# Tuning a nanobody against ribosomal protein uS10

The target is uS10, a protein of the small ribosomal subunit. The binding site combines an exposed beta strand with a neighboring helix and loop, offering backbone hydrogen bonds, hydrophobic side chains and a few charges.

Target sequence: MSLASRRKVRIRLYGTNPADLDQVAREIVDLAKKMGVAVRGPIPLPTKRLMVTVRRAPSGQGYHTFDHWELRISKRLIDIEASERVLRRLMTIRVPDTVKIELQLI

Starting nanobody: QVQLQESGGGLVQPGGSLRLSCAASGFEDSASALSWVRQAPGEGREWVSAITWSGNIYYYADSVKGRFTIARDNVKNTLYLLMDSLKSDDTAVYYCARADLISIRLSAFDIWGQGTQVTVSS

Predicted starting complex, target first:
């Protein structure tokens, strides 16, 4: 408990392209390791599935059918020690448009 | 020489919504992040939300997560804070600020706007 006062940064990564997501996650972990900062993860979290139901146009029969479209959002979690040097470098990482990163101080 | 000017504050009832704007000019360094910081009467400053210029990395304080949305408009060089489900605890002066990304001490904002008052009262 004597070290419990140190703040950590929880990094939540979201993306529709798992390859891009894993590449960004790897870059964050490699950055932390290169700088000697404590890191945990990447931990995969459950994929969020977003369903869009679209009513199909009638085809001349007396009833309607539906199409379903699915968007899958992959998620990864990384916890790192809150270091000024690491956080500065995190804000400079190039992130593809398919990836979003949420930071949380814990 | 970034210059920041907030607008959109006002008086609103609990449960109401408000959109704050921050006009940013002179912003030449894509490594910078813009933040919303608020200060309630008699209290210290609270880092409410932040977003990088690219829009890919963002932060929300736990007290506002799920209710506030940070966004930016590339055409107008404007940062927004969309505030929903406002509570009396959200009453504060809201500042737009640039974080010095070289330091993570949450008070290391080096460029501040003038602030805009948000009051949530019945």
């Amino acid at each position: 408990m004597s070290l419990a006062s140190r703040r950590k940064v929880r990094i939540r990564l979201y993306g529709t392209n798992p390859a891009d997501l894993d590449q960004v996650a790897r870059e964050i972990v490699d950055l932390a390791k290169k700088m000697g900062v404590a890191v945990r993860g990447p931990i995969p979290l459950p994929t969020k599935r977003l369903m869009v139901t679209v009513r199909r146009a009638p085809s001349g029969q007396g009833y309607h059918t539906f199409d379903h479209w699915e968007l899958r959002i992959s998620k990864r979690l990384i916890d790192i020690e809150a270091s000024e040097r690491v956080l500065r470098r995190l804000m400079t990482i190039r992130v593809p448009d398919t990836v979003k990163i949420e930071l949380q101080l814990i | 020489q970034v210059q920041l000017q907030e607008s959109g504050g006002g008086l609103v009832q609990p449960g109401g919504s408000l959109r704050l704007s921050c006009a940013a000019s002179g912003f030449e360094d894509s490594a910078s992040a813009l933040s919303w910081v608020r200060q309630a009467p008699g209290e210290g400053r609270e880092w409410v939300s932040a977003i990088t210029w690219s829009g890919n990395i963002y932060y929300y304080a736990d007290s506002v997560k799920g209710r506030f949305t940070i966004a930016r408009d590339n055409v107008k060089n404007t940062l927004y804070l969309l505030m929903d489900s406002l509570k009396s605890d959200d009453t504060a002066v809201y500042y737009c600020a640039r974080a010095d990304l070289i330091s993570i001490r949450l008070s290391a904002f080096d460029i501040w706007g003038q602030g805009t008052q948000v009051t949530v009262s019945s």

Every structure and binding outcome here comes from prediction, with nothing measured. Residues are numbered sequentially along each chain, without an antibody numbering scheme.

At the start, the nanobody's CDR2 loop pairs with the target strand at I101 and L103, while CDR3 meets the helix around E84 and R88. Each round changes the running best, and its changes carry forward only if the variant ranks better.

## Round 1: Y58W and S103D

Binder Y58 makes backbone hydrogen bonds with target I101 and L103 and rests against I101 and E102. Binder S103 hydrogen-bonds to target E84.

The pair ranks worse than the start. The variant cannot be placed reliably, so its contacts are unknown, though aspartate might repel target E84.

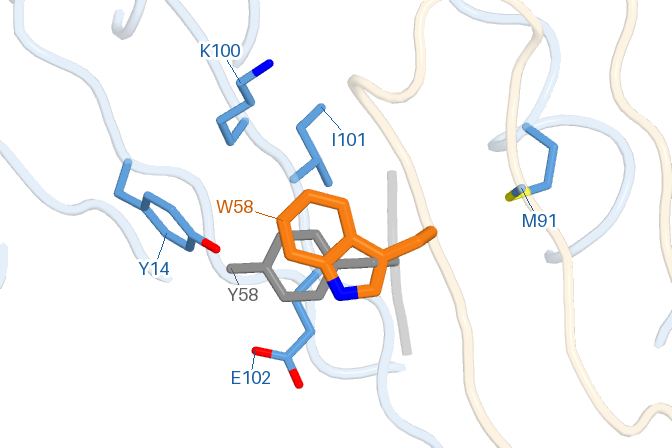
Y58W near target K100, I101 and E102, with the old side chain gray, the new one orange and target residues blue. In every panel, a dashed line is a polar contact in that particular model; the text follows the consensus of the predictions, so the two can differ.

## Round 2: A33I and I57Y

Binder A33, in CDR1, has no consistent target contact, while I57 nestles among target M91, I101 and L103.

Computed binding goes down sharply, and no dependable complex emerges. Tyrosine may be too large or polar for that hydrophobic patch, although A33I could also contribute.

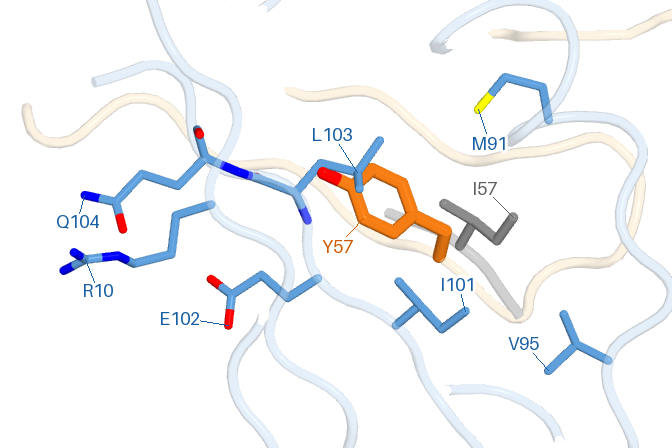
I57Y overlaid on the earlier pose, near target M91, V95, I101 and L103.

## Round 3: N56D and I57N

Binder N56 touches target V95 and hydrogen-bonds to the backbone of P96, V99 and I101. Its neighbor I57 occupies the hydrophobic patch.

These changes are predicted to be strongly deleterious, and the binding mode becomes uncertain. Aspartate lacks asparagine's side-chain hydrogen-bond donor, and a polar residue at 57 probably suits its greasy surroundings poorly.

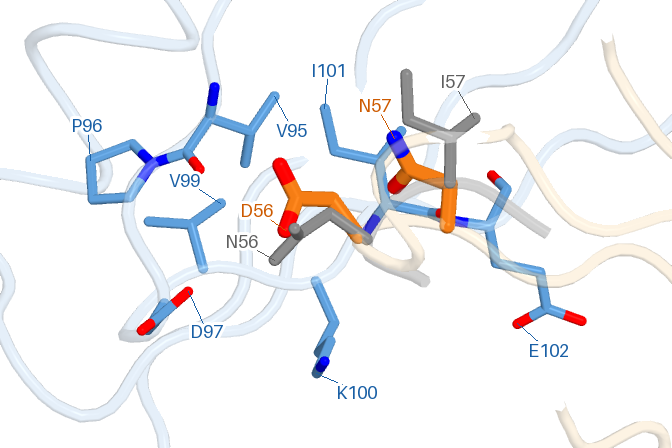
N56D and I57N overlaid on the earlier pose, beside target V95, P96, V99 and I101.

## Round 4: Y59V and L101I

Binder Y59 only grazes target L103 and L105. In CDR3, binder L101 leans on target M91.

The variant ranks far better and becomes the running best. V59 settles against target L103, and the new isoleucine meets target R88. Binder T52 and I104 lose their respective contacts with target M91 and L87. Compact, strand-favoring valine may fit better than tyrosine, but neither change is tested alone.

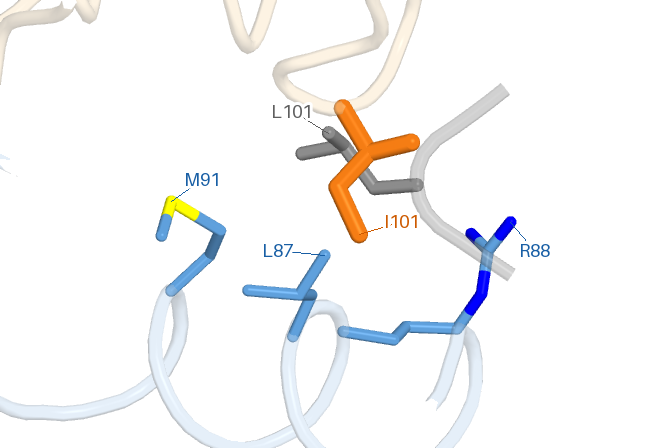
L101I beside target L87, R88 and M91.

## Round 5: A31D and I101Y

Binder A31, in CDR1, makes no lasting contact, and binder I101 lies against target R88.

Together the changes are expected to help, and both carry forward. Y101 spans target E84 and R88 and hydrogen-bonds to E84, while D31 just brushes target M91. That methionine also trades its contact with binder I57 for one with T52. Tyrosine's wider reach along the helix is a plausible contributor.

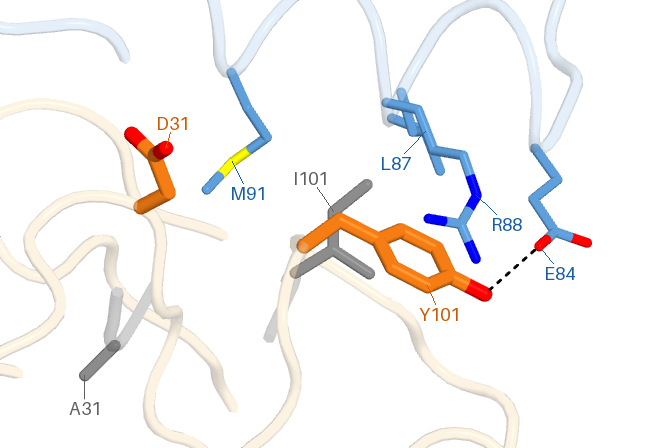
I101Y and A31D with target E84, L87, R88 and M91.

## Round 6: N56G and Y58T

Binder N56 hydrogen-bonds to the target backbone at P96, V99 and I101, and Y58 continues the pairing at target I101 and L103.

This design is predicted to bind much worse, with no trustworthy placement. Both replacements can still make backbone hydrogen bonds, which suggests that one or both original side chains help support the pairing.

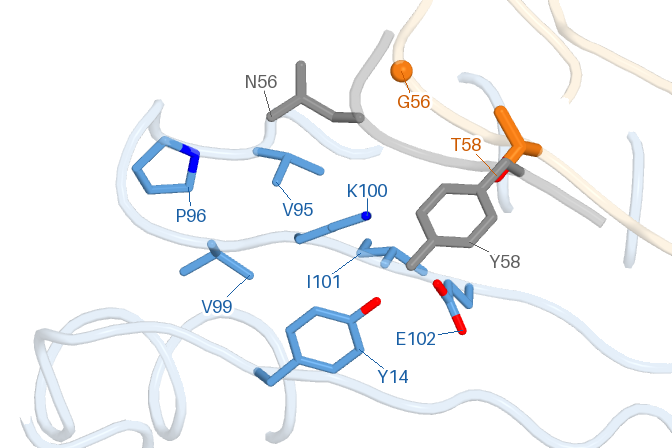
N56G and Y58T near target V95, V99, I101 and E102.

## Round 7: N56I and I104L

Binder N56 sits against target V95 amid its hydrogen bonds, and binder I104 now touches target L105.

Computed binding goes down. I56 keeps the V95 contact and the backbone pairing with target I101, but loses the bonds to P96 and V99. Binder L104 reaches target L3 as well as L105, and I57 gains target L90. The extra packing may not repay the lost hydrogen bonds.

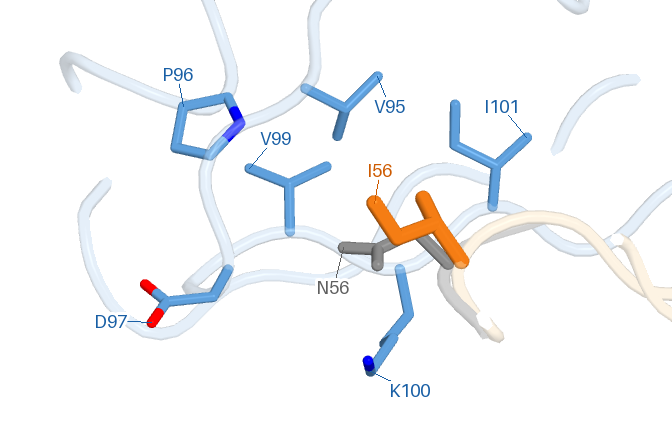
N56I beside target V95, P96, V99 and I101.

## Round 8: D31N and Y101E

Binder D31 skims target M91, while Y101 covers target E84 and R88.

The pair is expected to hurt. N31 remains peripheral. E101 forms a salt bridge with target R88 but sits near the like charge of E84. Binder D100 loses its own bridge to R88, and N56 its bond to target P96. Repulsion and competition for the arginine may outweigh the new attraction.

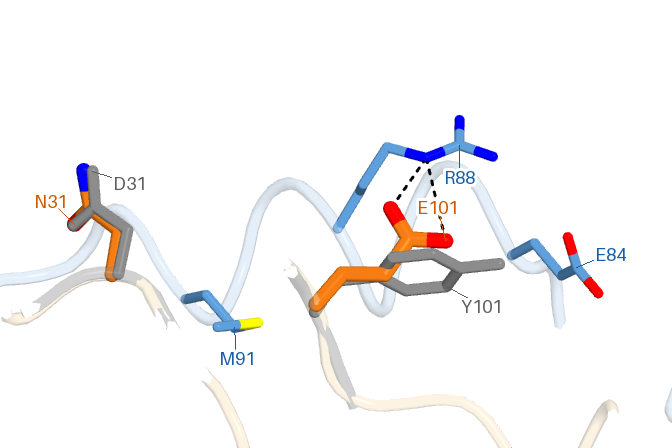
Y101E and D31N with target E84, R88 and M91.

## Round 9: I57T and Y58V

Binder I57 contacts target V95, I101 and L103, and Y58 lies over target I101 and E102.

The result ranks far worse, and its docking is unresolved. Threonine and valine both favor strands, so that tendency alone seems insufficient when the side chains cover less surface.

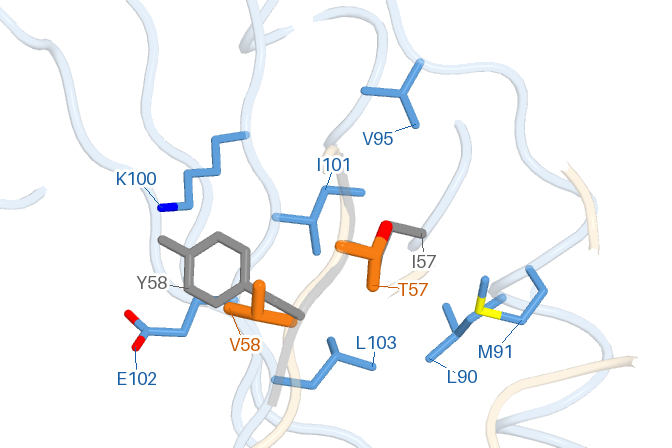
I57T and Y58V near target V95, I101, E102 and L103.

## Round 10: I57F and D100Y

Binder I57 sits in the hydrophobic patch, and D100 forms a salt bridge with target R88.

This combination is predicted to be deleterious. F57 keeps isoleucine's partners and adds target L90 and M91, while Y100 finds no stable partner. The cost could come from the missing salt bridge, crowding by the ring, or both.

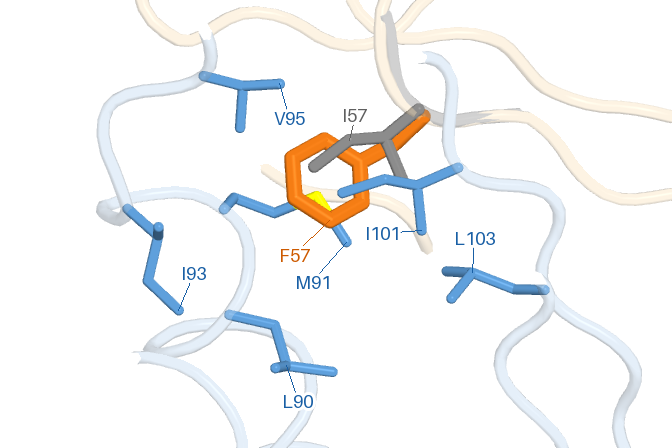
I57F among target L90, M91, V95, I101 and L103.

## Round 11: N56Y and Y58T

Binder N56 engages the target loop at V95 and P96, while Y58 pairs with the adjoining strand.

Computed binding falls steeply, leaving no reliable structure to inspect. Tyrosine probably cannot reproduce asparagine's close hydrogen bonds, but Y58T, shared with round 6, could equally be responsible.

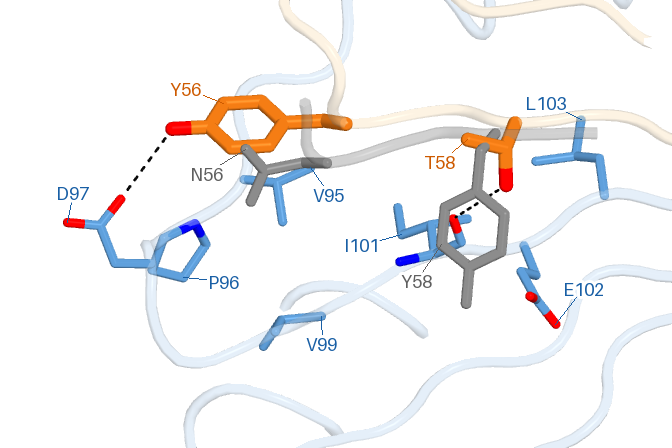
N56Y and Y58T beside target V95, P96, I101 and E102.

## Round 12: D31G and I104P

Binder D31 has only a glancing contact with target M91, and I104 rests on target L105.

The variant is predicted to bind better and becomes the running best. G31 and P104 keep those same contacts. Binder Y101 gives up its hydrogen bond to target E84 but gains packing with L87 and M91, and binder I102 reaches target L103. Proline may shape CDR3 for a closer fit, though its effect cannot be separated from glycine's.

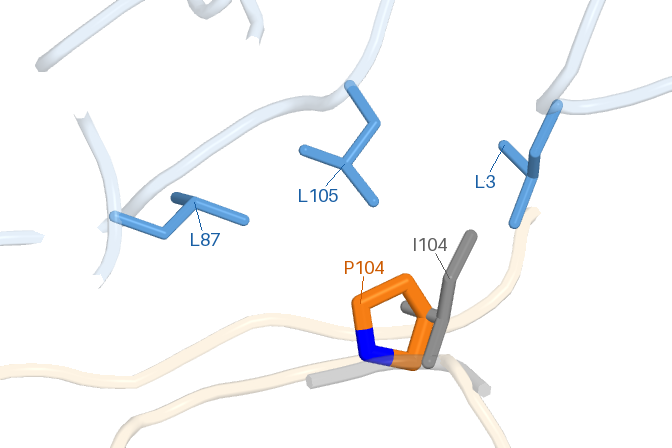
I104P near target L3, L87 and L105.

## Round 13: I57N and Y58T

Binder I57 fits against target V95, I101 and L103, with Y58 alongside on target I101 and E102.

The changes are expected to hurt considerably. No convincing bound arrangement appears, plausibly because two small polar residues remove much of CDR2's hydrophobic surface.

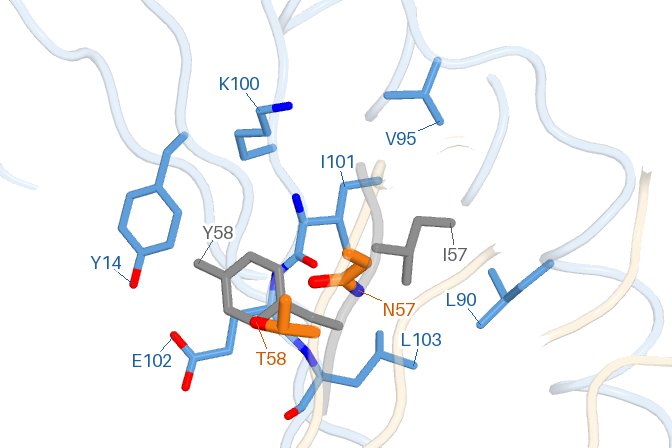
I57N and Y58T overlaid on the earlier pose, near target V95, I101, E102 and L103.

## Round 14: N56D and I57N

These changes now go into the updated running best, where N56 bonds to the backbone of target V99 and I101, and I57 fills the hydrophobic patch.

As in round 3, the variant ranks far worse and has no clear placement. The changes accumulated since then apparently cannot compensate for disrupting this part of CDR2.

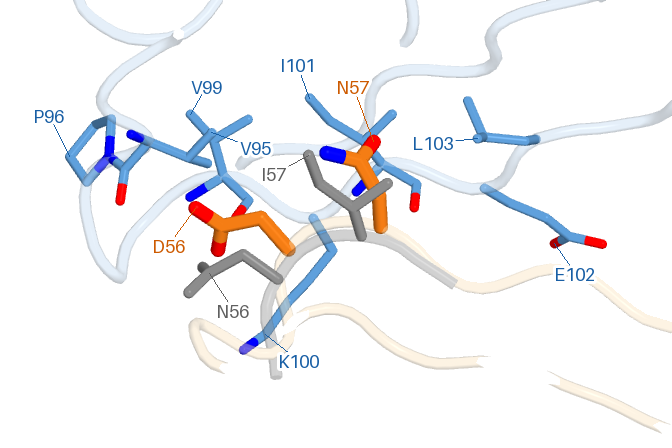
N56D and I57N overlaid on the earlier pose, with target V95, V99, I101 and L103.

## Round 15: T52V and V59Y

Binder T52 touches target M91, and V59 lies against target L103 and L105.

Predicted binding is much worse. Both replacements keep the same partners, and framework W47 gains target L105, so the contacts do not explain the drop. A preference for valine at 59 would agree with round 4, but T52V clouds the comparison.

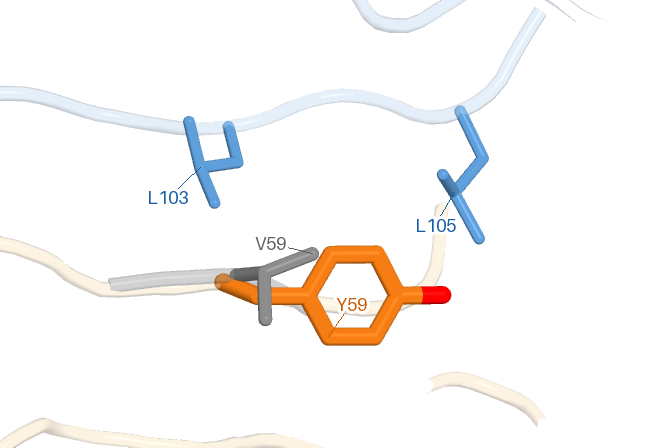
V59Y beside target L103 and L105.

## Round 16: A33M and Y101K

Binder A33 lightly touches target M91, while Y101 stretches across target E84, L87, R88 and M91.

Computed binding goes down by a wide margin. M33 presses on target M91, and K101 forms a salt bridge with target E84 while touching R88. Binder D100 loses its bridge to R88, as in round 8. That loss and the reduced coverage of the helix may both matter.

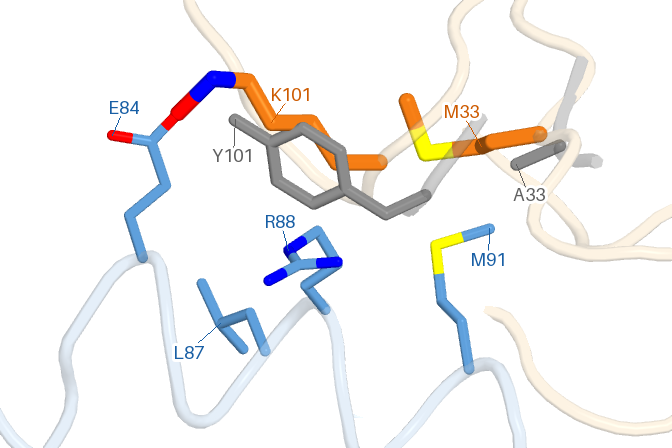
Y101K and A33M with target E84, L87, R88 and M91.

## Round 17: G55M and Y58H

Binder G55 scarcely reaches target K100, and Y58 runs along target I101, E102 and L103.

The pair ranks far worse, with no well-defined complex. Glycine may permit a turn that methionine strains, or histidine may replace tyrosine's packing poorly.

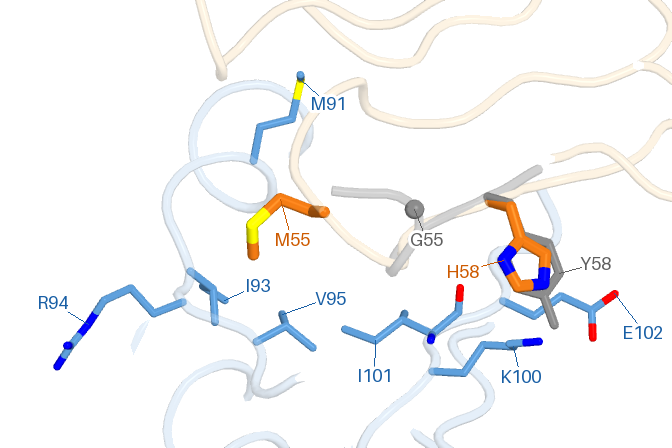
G55M and Y58H near target V95, K100, I101 and E102.

## The overall best: A31G, Y59V, L101Y and I104P

The round 12 design finishes on top. It ranks far better than the start, and its interface is predicted with confidence.

Final sequence: QVQLQESGGGLVQPGGSLRLSCAASGFEDSGSALSWVRQAPGEGREWVSAITWSGNIYVYADSVKGRFTIARDNVKNTLYLLMDSLKSDDTAVYYCARADYISPRLSAFDIWGQGTQVTVSS

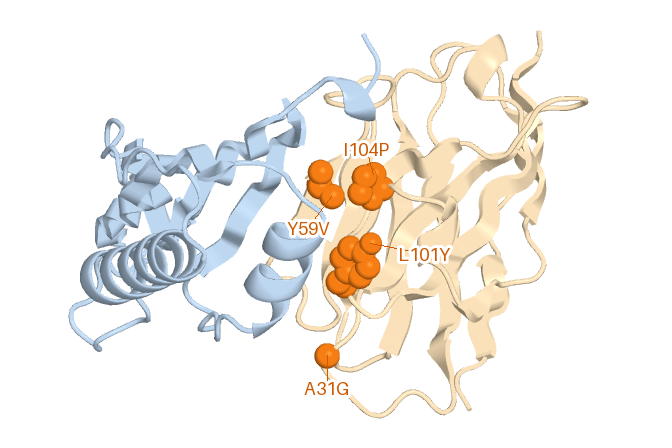
The final complex, with the target pale blue, the binder pale orange and side chains that differ from the start as orange spheres.

## What this target wants from a binder

The predictions favor a CDR2 that pairs backbone to backbone with target I101 and L103. The preferred binder side chains are a small hydrogen-bond donor at N56, a branched hydrophobe at I57, tyrosine at 58 and a compact hydrophobe at V59, with T52 against target M91.

In CDR3, they favor an acidic D100 opposite target R88 and a broad aromatic Y101 along the helix. Nonpolar I102 and P104 complete the binder's coverage of target M91, L103 and L105.

Because changes come in pairs, each preference is an inference. Still, every variant that alters binder positions 56 to 58 ranks worse, most by a lot. The predictions argue against disturbing that stretch, especially with polar residues at 57, and against placing either charge at binder position 101 or giving up the salt bridge to target R88.